# A minibinder on a strand edge of endoribonuclease L-PSP

The surface covered on endoribonuclease L-PSP from Fannyhessea vaginae consisted of an exposed β-strand edge and flanking loops bearing hydrophobic and acidic side chains. A 72-residue minibinder met it with a three-stranded sheet and a helix. All structures, and the effect of every sequence change, were computed rather than measured.

Target sequence: MKYAISSADVSQSKGFYSQATTAGRLIFISGQTGIYGDEDHAFSYINQHSTYTQVSLSIAEQTENIIAIFMKLLDEVNCTLSDIAQLTIFVTSLDYLPEIDAVLQKYFDIPAPARNVAHVCSLPDNACVEIGCIACR

Starting binder: MEEVKDFMRRNGIPESAVDMDELERALEEAEEANRNRPDEGRVDLILIRVGDYVFIFKRKGDRLVPYGWRLQ

Co-folded model of the target and the binder:
Amino acid sequence: MKYAISSADVSQSKGFYSQATTAGRLIFISGQTGIYGDEDHAFSYINQHSTYTQVSLSIAEQTENIIAIFMKLLDEVNCTLSDIAQLTIFVTSLDYLPEIDAVLQKYFDIPAPARNVAHVCSLPDNACVEIGCIACR
Amino acid sequence: MEEVKDFMRRNGIPESAVDMDELERALEEAEEANRNRPDEGRVDLILIRVGDYVFIFKRKGDRLVPYGWRLQ
């Protein structure tokens, strides 16, 4: 039987999909872009102006935010990143993969999750990277 | 500005609750500051504080499009 997962700390989906679902022992997390609408998240660059503030997100920062979302959703079902079996990675340039891998190595131990990678023309939210995952409990 | 007004309407924010001239001025300043700026591999968010609100825009090339909001 399929169940949806939500977290108070993760934005609701903006379309006809769940952020995550469970089916038996499998946990499916929708692709995440790691783009937050809040300056309170940790960002590497903030441009403060008298009438506006500008926040800029690198590939590494987008990736870090995605992993934070995974941790929040997995926590709802008493899982951790170590329960992730597969990552699916979409990028708007393959040149971003080394920077993404550097971030992933900080969070995942050996054996690393299985992974799919594809170059795509565009992503939601004008993102440069989107990652989804499958975990097993 | 019509796109911003539509965004506010969809989110239940009355125009009377916001100094729309202040919002437009800040948005124009942010758009000018980002005109022709490269954005390779980066995503930019612009936060504009008007009264009790923070409006969040996402940069799309030389345009800023409404993305989100929160109370201050």

Val43, Leu45 and Leu47 in the binder's first strand formed backbone hydrogen bonds with target Leu57, Val55 and Thr53, while its second helix lay against target Thr51, Tyr52 and Gln54. Each mutant was made from the running best, initially this design, and its mutations were carried forward only where stated.

## The flanks of the paired strand

Glu29Arg + Tyr67Phe altered a helix residue hydrogen-bonded to target Thr51 and a third-strand ring resting on target Ile35. The predicted affinity exceeded that of the start, and this mutant became the running best. Arg29 made no steady contact, whereas Phe67 reached target Ile35, Tyr36 and Asp125. The broader ring packing may have outweighed the loss of polar contacts, though neither mutation was tested alone.

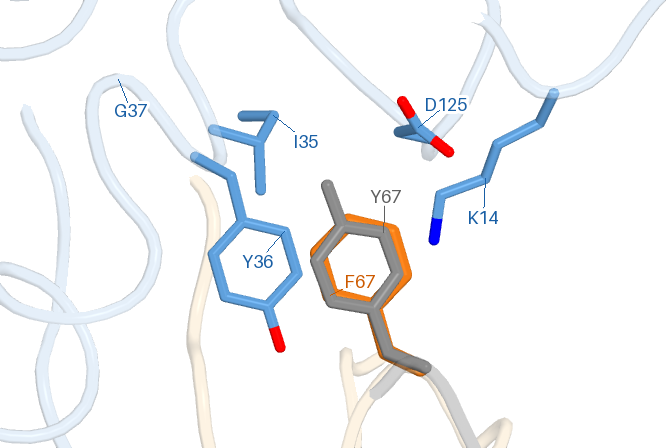
Tyr67Phe beside target Ile35, Tyr36 and Asp125, with the old side chain gray, the new one orange and target residues blue. In every panel, a dashed line is a polar contact in that particular model; the text counts only contacts that most of the models share.

## The first strand and the adjoining helix

Asp44Asn changed a first-strand residue that hydrogen-bonded to target Ser56. The expected effect on affinity was strongly detrimental. No reliable binding arrangement emerged. Because the amide is nearly the same size as the acid, charge or hydrogen-bond acceptance probably mattered.

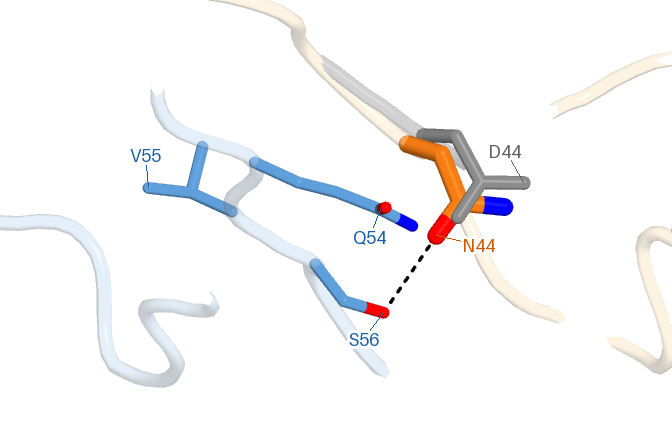
Asp44Asn beside target Gln54, Val55 and Ser56.

Asp44Glu lengthened the same partner of target Ser56 by one methylene. According to the model, it likely enhanced binding, and it was kept. Glu44 hydrogen-bonded to target Gln54 and lay against target Ile46 and Ser56, suggesting a benefit from extra reach with the charge preserved.

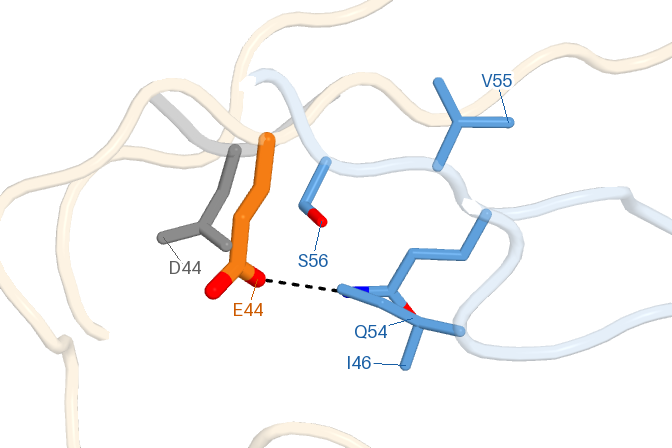
Asp44Glu beside target Ile46, Gln54 and Ser56.

Ala30Ser + Leu45Phe changed a helix contact with target Tyr52 and a strand side chain nestled among target Ile35, Val55 and Leu57. Relative to the running best, the pair weakened the modelled association. Ser30 gained a hydrogen bond to Tyr52, but the Phe45 side chain retained only Ile35, and the binder shifted. The ring may have been too bulky.

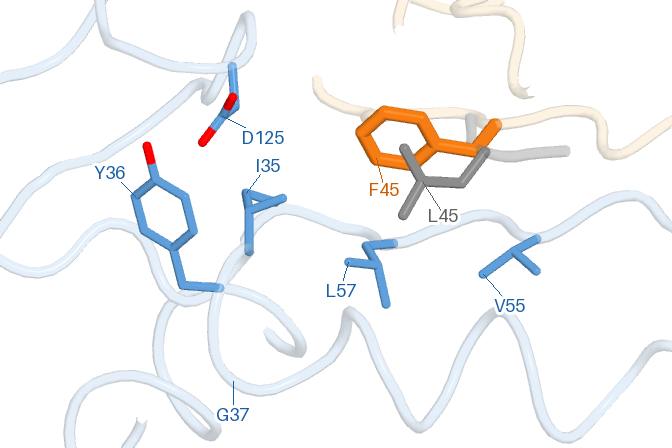
Leu45Phe among target Ile35, Val55 and Leu57.

Arg42Ser + Val43Ile altered the beginning of the strand, where arginine touched target Ser58 and valine touched target Ile35 and Leu57. The computed affinity trailed far behind that of the running best. No dependable complex was obtained, so crowding by isoleucine could not be distinguished from loss of the arginine.

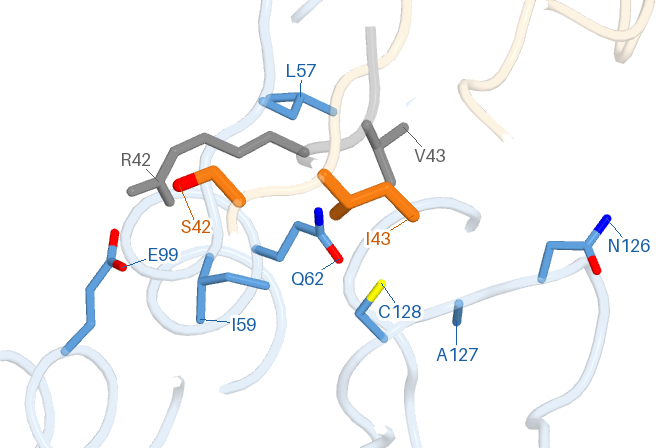
Arg42Ser + Val43Ile near target Leu57, Ile59 and Gln62.

Arg29Glu + Arg42Tyr replaced arginines that by then lay against target Tyr52 and Ser58, respectively. The predicted effect on affinity was detrimental. Glu29 regained its hydrogen bond to target Thr51 and Tyr42 still touched Ser58, but binder Leu45 lost its packing against target Val55 and Leu57. These mixed changes did not single out a cause.

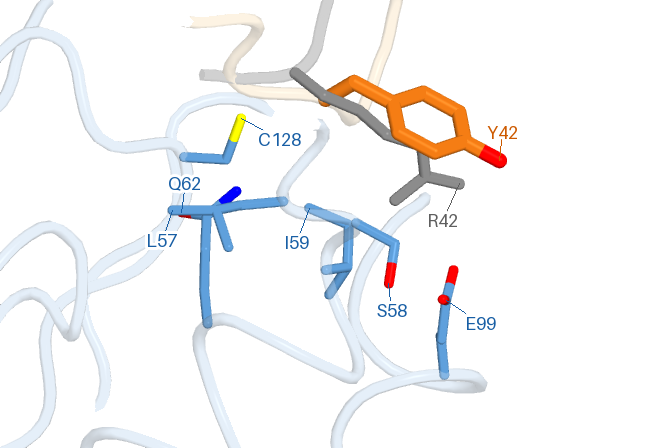
Arg42Tyr near target Leu57, Ser58 and Ile59.

Asn34Ala + Glu44Trp replaced two hydrogen-bond partners of target Gln54, one in the helix and one in the strand. By the model's account, binding was likely much diminished. Ala34 scarcely reached Gln54, Trp44 lay along the target strand without hydrogen bonding, and binder Leu45 lost its hydrophobic contacts. Aromatic bulk apparently could not compensate.

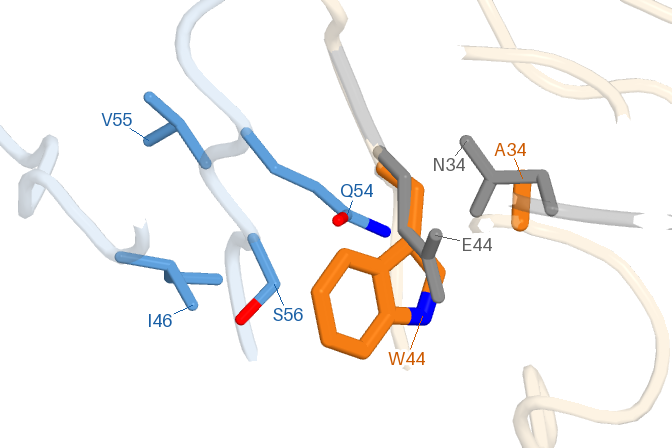
Asn34Ala + Glu44Trp beside target Gln54, Val55 and Ser56.

Ala26Gly + Glu44Phe + Leu45Pro changed a helix contact with target Thr51, the acid bonded to target Gln54 and the leucine paired with target Val55. Relative to the running best, the predicted association weakened greatly. The binder could not be placed with confidence. Proline lacks the backbone NH used in strand pairing, making it a plausible cause, although the other mutations could have contributed.

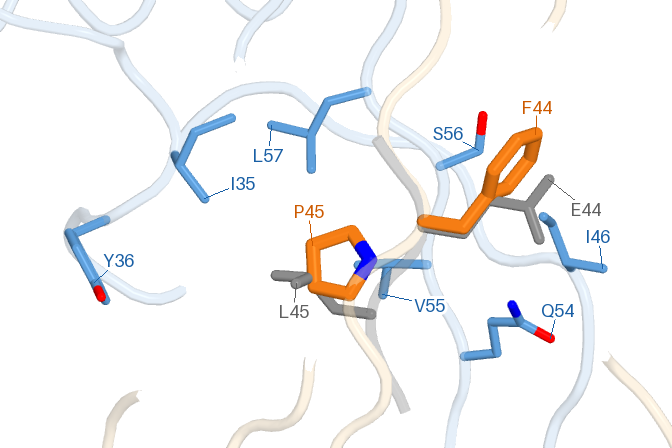
Glu44Phe + Leu45Pro near target Ile35, Gln54 and Val55.

Arg29Asn + Arg42Val + Ile48Val replaced the arginines on target Tyr52 and Ser58, along with a strand residue that only grazed target Thr51 and Tyr52. The expected affinity fell below that of the running best. Asn29 hydrogen-bonded to Thr51, while Val42 touched target Leu57 instead of Ser58 and binder Leu45 lost contact with Leu57. That rearranged packing may have been less favorable.

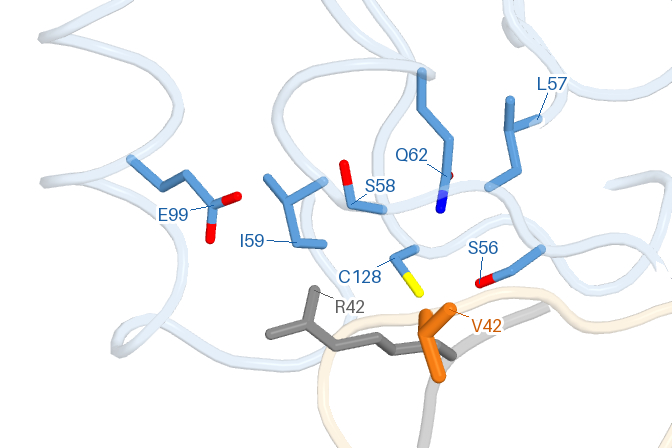
Arg42Val beside target Ser56, Leu57 and Ser58.

## The sheet face and the target loops

Ile46Phe + Phe67Tyr enlarged a first-strand residue lying on target Tyr52 and Gln54, and restored the hydroxyl to the ring against target Ile35 and Asp125. The computed effect on affinity was unfavorable. Both kept their partners, and Tyr67 hydrogen-bonded to the Ile35 backbone, but binder Asn34 lost its bond to Gln54. Crowding there, or the cost of burying a hydroxyl, might have been responsible.

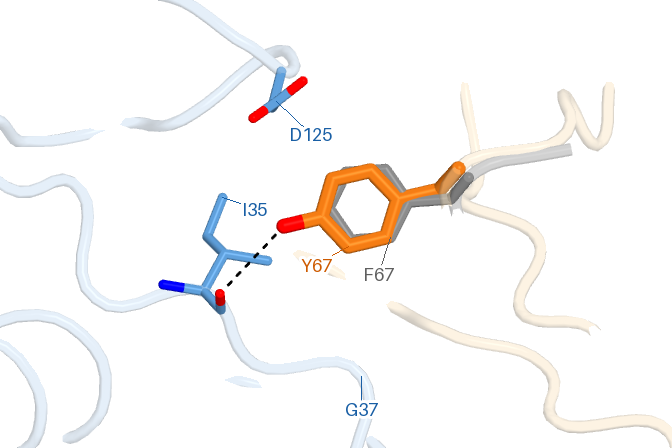
Phe67Tyr beside target Ile35, Gly37 and Asp125.

Arg37Leu + Phe67His changed a loop residue that skimmed target Ile46 and Gln54, together with the ring on target Ile35 and Asp125. The model indicated that binding likely fell sharply. No credible arrangement was available to explain this, though polar histidine may have been a poor partner for Ile35.

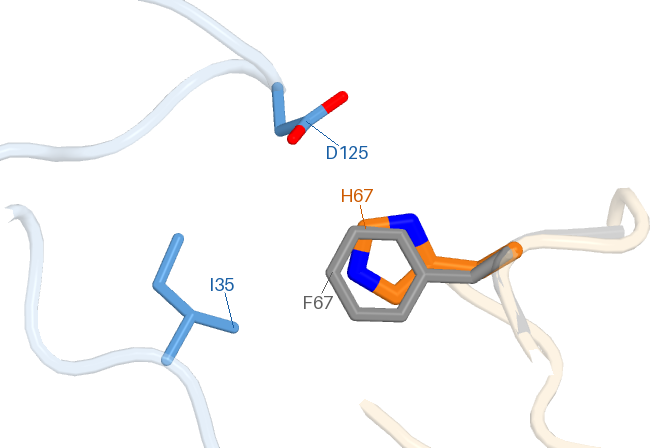
Phe67His, laid onto the earlier design's pose, beside target Ile35 and Asp125.

Arg29Glu + Leu47Tyr + Lys58Leu altered the helix contact with target Tyr52, the residue paired with target Thr53 and a second-strand lysine bonded to the backbone of target Asp125. Relative to the running best, the modelled association strengthened, and all three were retained. Glu29 hydrogen-bonded to target His49 and Thr51, and Leu58 rested on Asp125. Tyr47 packed against target Glu39 and Val55 and bonded to the target's Gly37 backbone, plausibly filling space that leucine had left unused, although its contribution was not isolated.

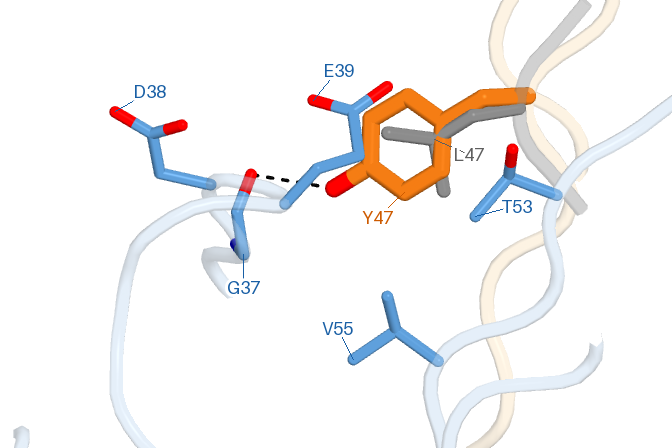
Leu47Tyr among target Gly37, Glu39, Thr53 and Val55.

Tyr47Phe + Arg59Tyr removed the hydroxyl bonded to target Gly37 and replaced a second-strand residue whose backbone bonded to target Asn126. The predicted affinity surpassed that of the running best, and both were carried forward. Phe47 lay against target Glu39, Thr53 and Val55, while Tyr59 hardly met Asn126. The ring at position 47 therefore seemed to matter more than its hydroxyl, though either mutation could have supplied the gain.

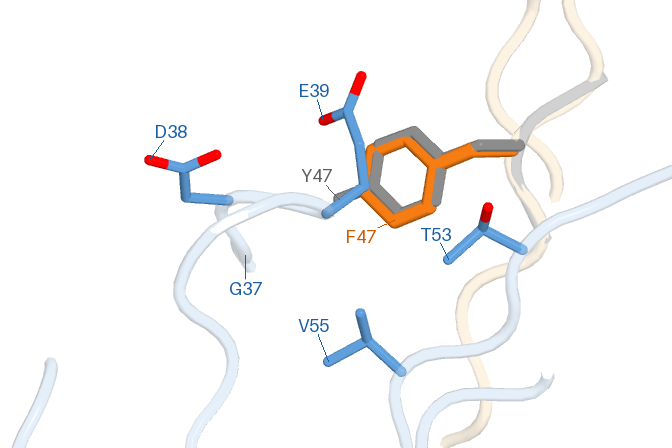
Tyr47Phe among target Gly37, Glu39, Thr53 and Val55.

Arg70Ala truncated a third-strand side chain that formed a salt bridge with target Glu39. The expected effect on affinity was severely detrimental. Ala70 made only glancing contact, and binder Phe47 and Arg49 also lost their hold on Glu39. Arg70 probably helped position that acidic loop for its neighbors.

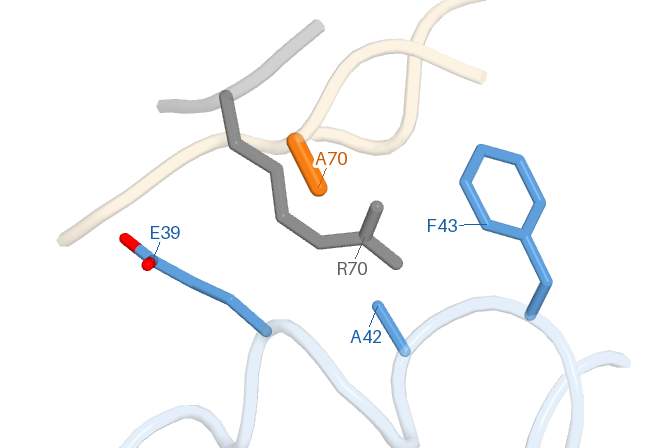
Arg70Ala near target Glu39, Ala42 and Phe43.

## Both faces of the first strand

Ile46Thr + Phe47Leu reduced adjacent side chains, the first on target Tyr52 and Gln54, the second on target Glu39, Thr53 and Val55. Judging from the model, binding was likely far weaker. Thr46 gained a hydrogen bond to Gln54, but Leu47 kept only its backbone pairing, and binder Leu45 left target Ile35 and Tyr36. Reduced nonpolar packing was a likely explanation.

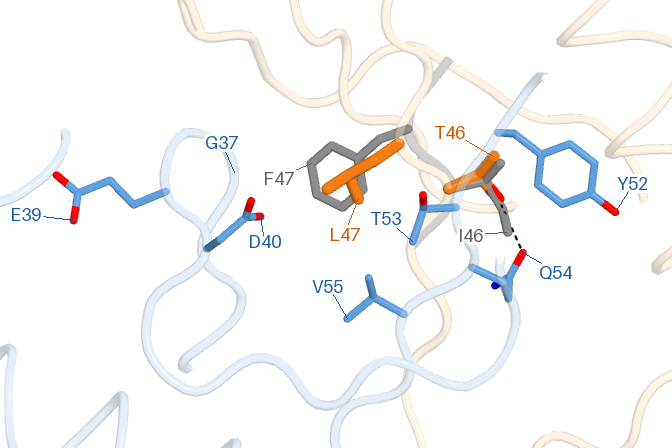
Ile46Thr + Phe47Leu beside target Glu39, Tyr52, Gln54 and Val55.

Val43Ile + Phe47Glu + Ile48Arg changed the valine on target Ile35, the ring against target Glu39 and Val55, and a marginal contact with target Thr51 and Tyr52. Compared with the running best, the computed association was greatly weakened. No trustworthy placement resulted. Repulsion between binder Glu47 and target Glu39 was one possibility, and Val43Ile had also appeared in an earlier mutant that could not be placed.

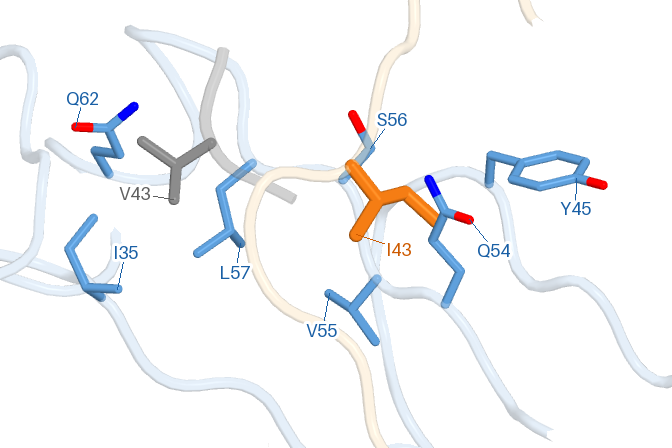
Val43Ile, laid onto the earlier design's pose, near target Ile35, Val55 and Leu57.

Glu44Pro + Phe47Leu replaced the acid then bonded to target Gln54 and Ser56, and the ring on target Glu39, Thr53 and Val55. The modelled affinity trailed that of the running best. Pro44 touched Gln54 without hydrogen bonding, and the Leu47 side chain reached only Glu39. Both polar and packing losses probably contributed.

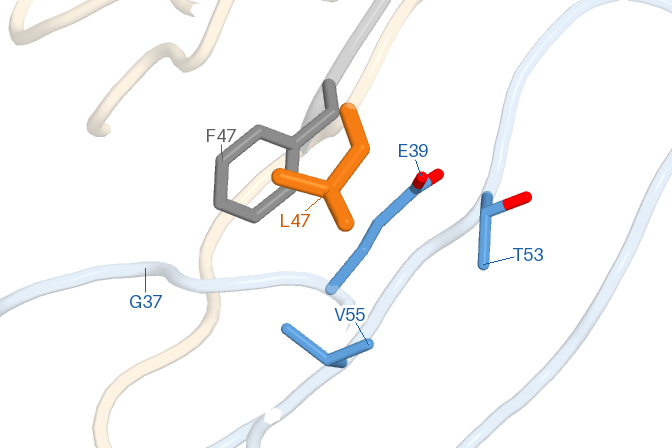
Phe47Leu among target Glu39, Thr53 and Val55.

Glu29Ser + Arg49Pro + Leu58Ile altered the helix residue bonded to target Thr51, a first-strand arginine bridging target Glu39 and Asp40, and the leucine on target Asp125. The predicted effect on affinity was adverse. Ile58 kept its contact, but Ser29 lost the hydrogen bond and Pro49 the salt bridges, which together could explain the decline.

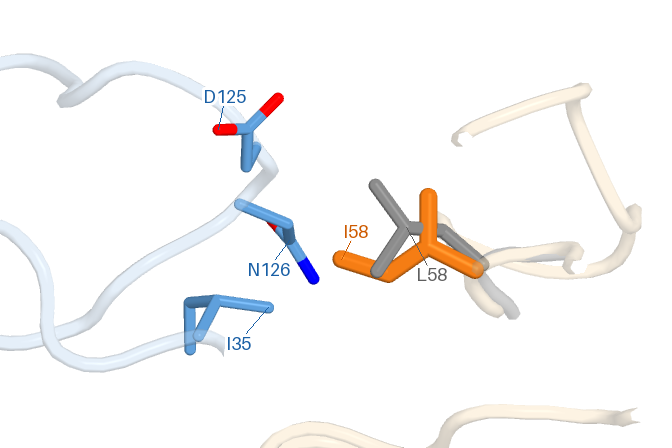
Leu58Ile near target Ile35, Asp125 and Asn126.

## The interface as a whole

The overall best design was the Tyr47Phe + Arg59Tyr mutant, which differed from the start by Asp44Glu + Leu47Phe + Lys58Leu + Arg59Tyr + Tyr67Phe. It had a confidently modelled interface and was predicted to bind far better than the start.

Final binder: MEEVKDFMRRNGIPESAVDMDELERALEEAEEANRNRPDEGRVELIFIRVGDYVFIFLYKGDRLVPFGWRLQ

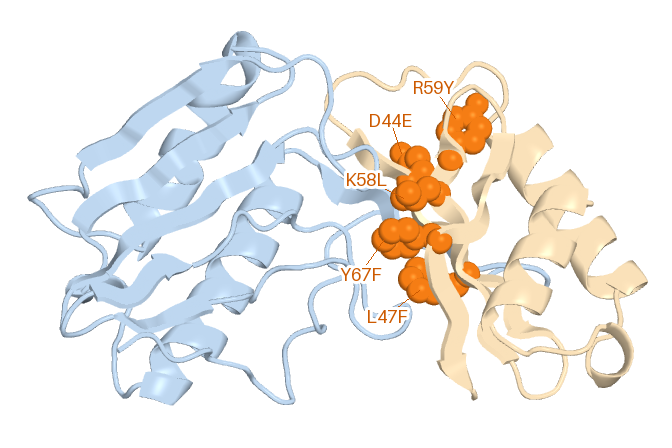
The final complex, with the target pale blue, the binder pale orange and side chains that differ from the start as orange spheres.

The predictions favored a binder strand paired to the target edge through positions 43, 45 and 47, carrying valine, leucine and an aromatic ring, respectively. On the opposite face, they favored glutamate at 44 for target Gln54 and Ser56, the only gain traced to a single mutation, alongside binder Asn34 and Ile46. Arginine at 70, supported by another at 49, suited the acidic loop around target Glu39. Phenylalanine at 67 and leucine at 58 suited the patch formed by target Ile35 and Asp125, on evidence from combined mutations.

The predictions most clearly disfavored replacing the acid at 44 with an amide and truncating binder Arg70. Combined mutants also argued against proline in the first strand, large rings at 44 or 45, isoleucine at 43, replacement of arginine at 42, a smaller or acidic side chain at 47, and a polar ring at 67.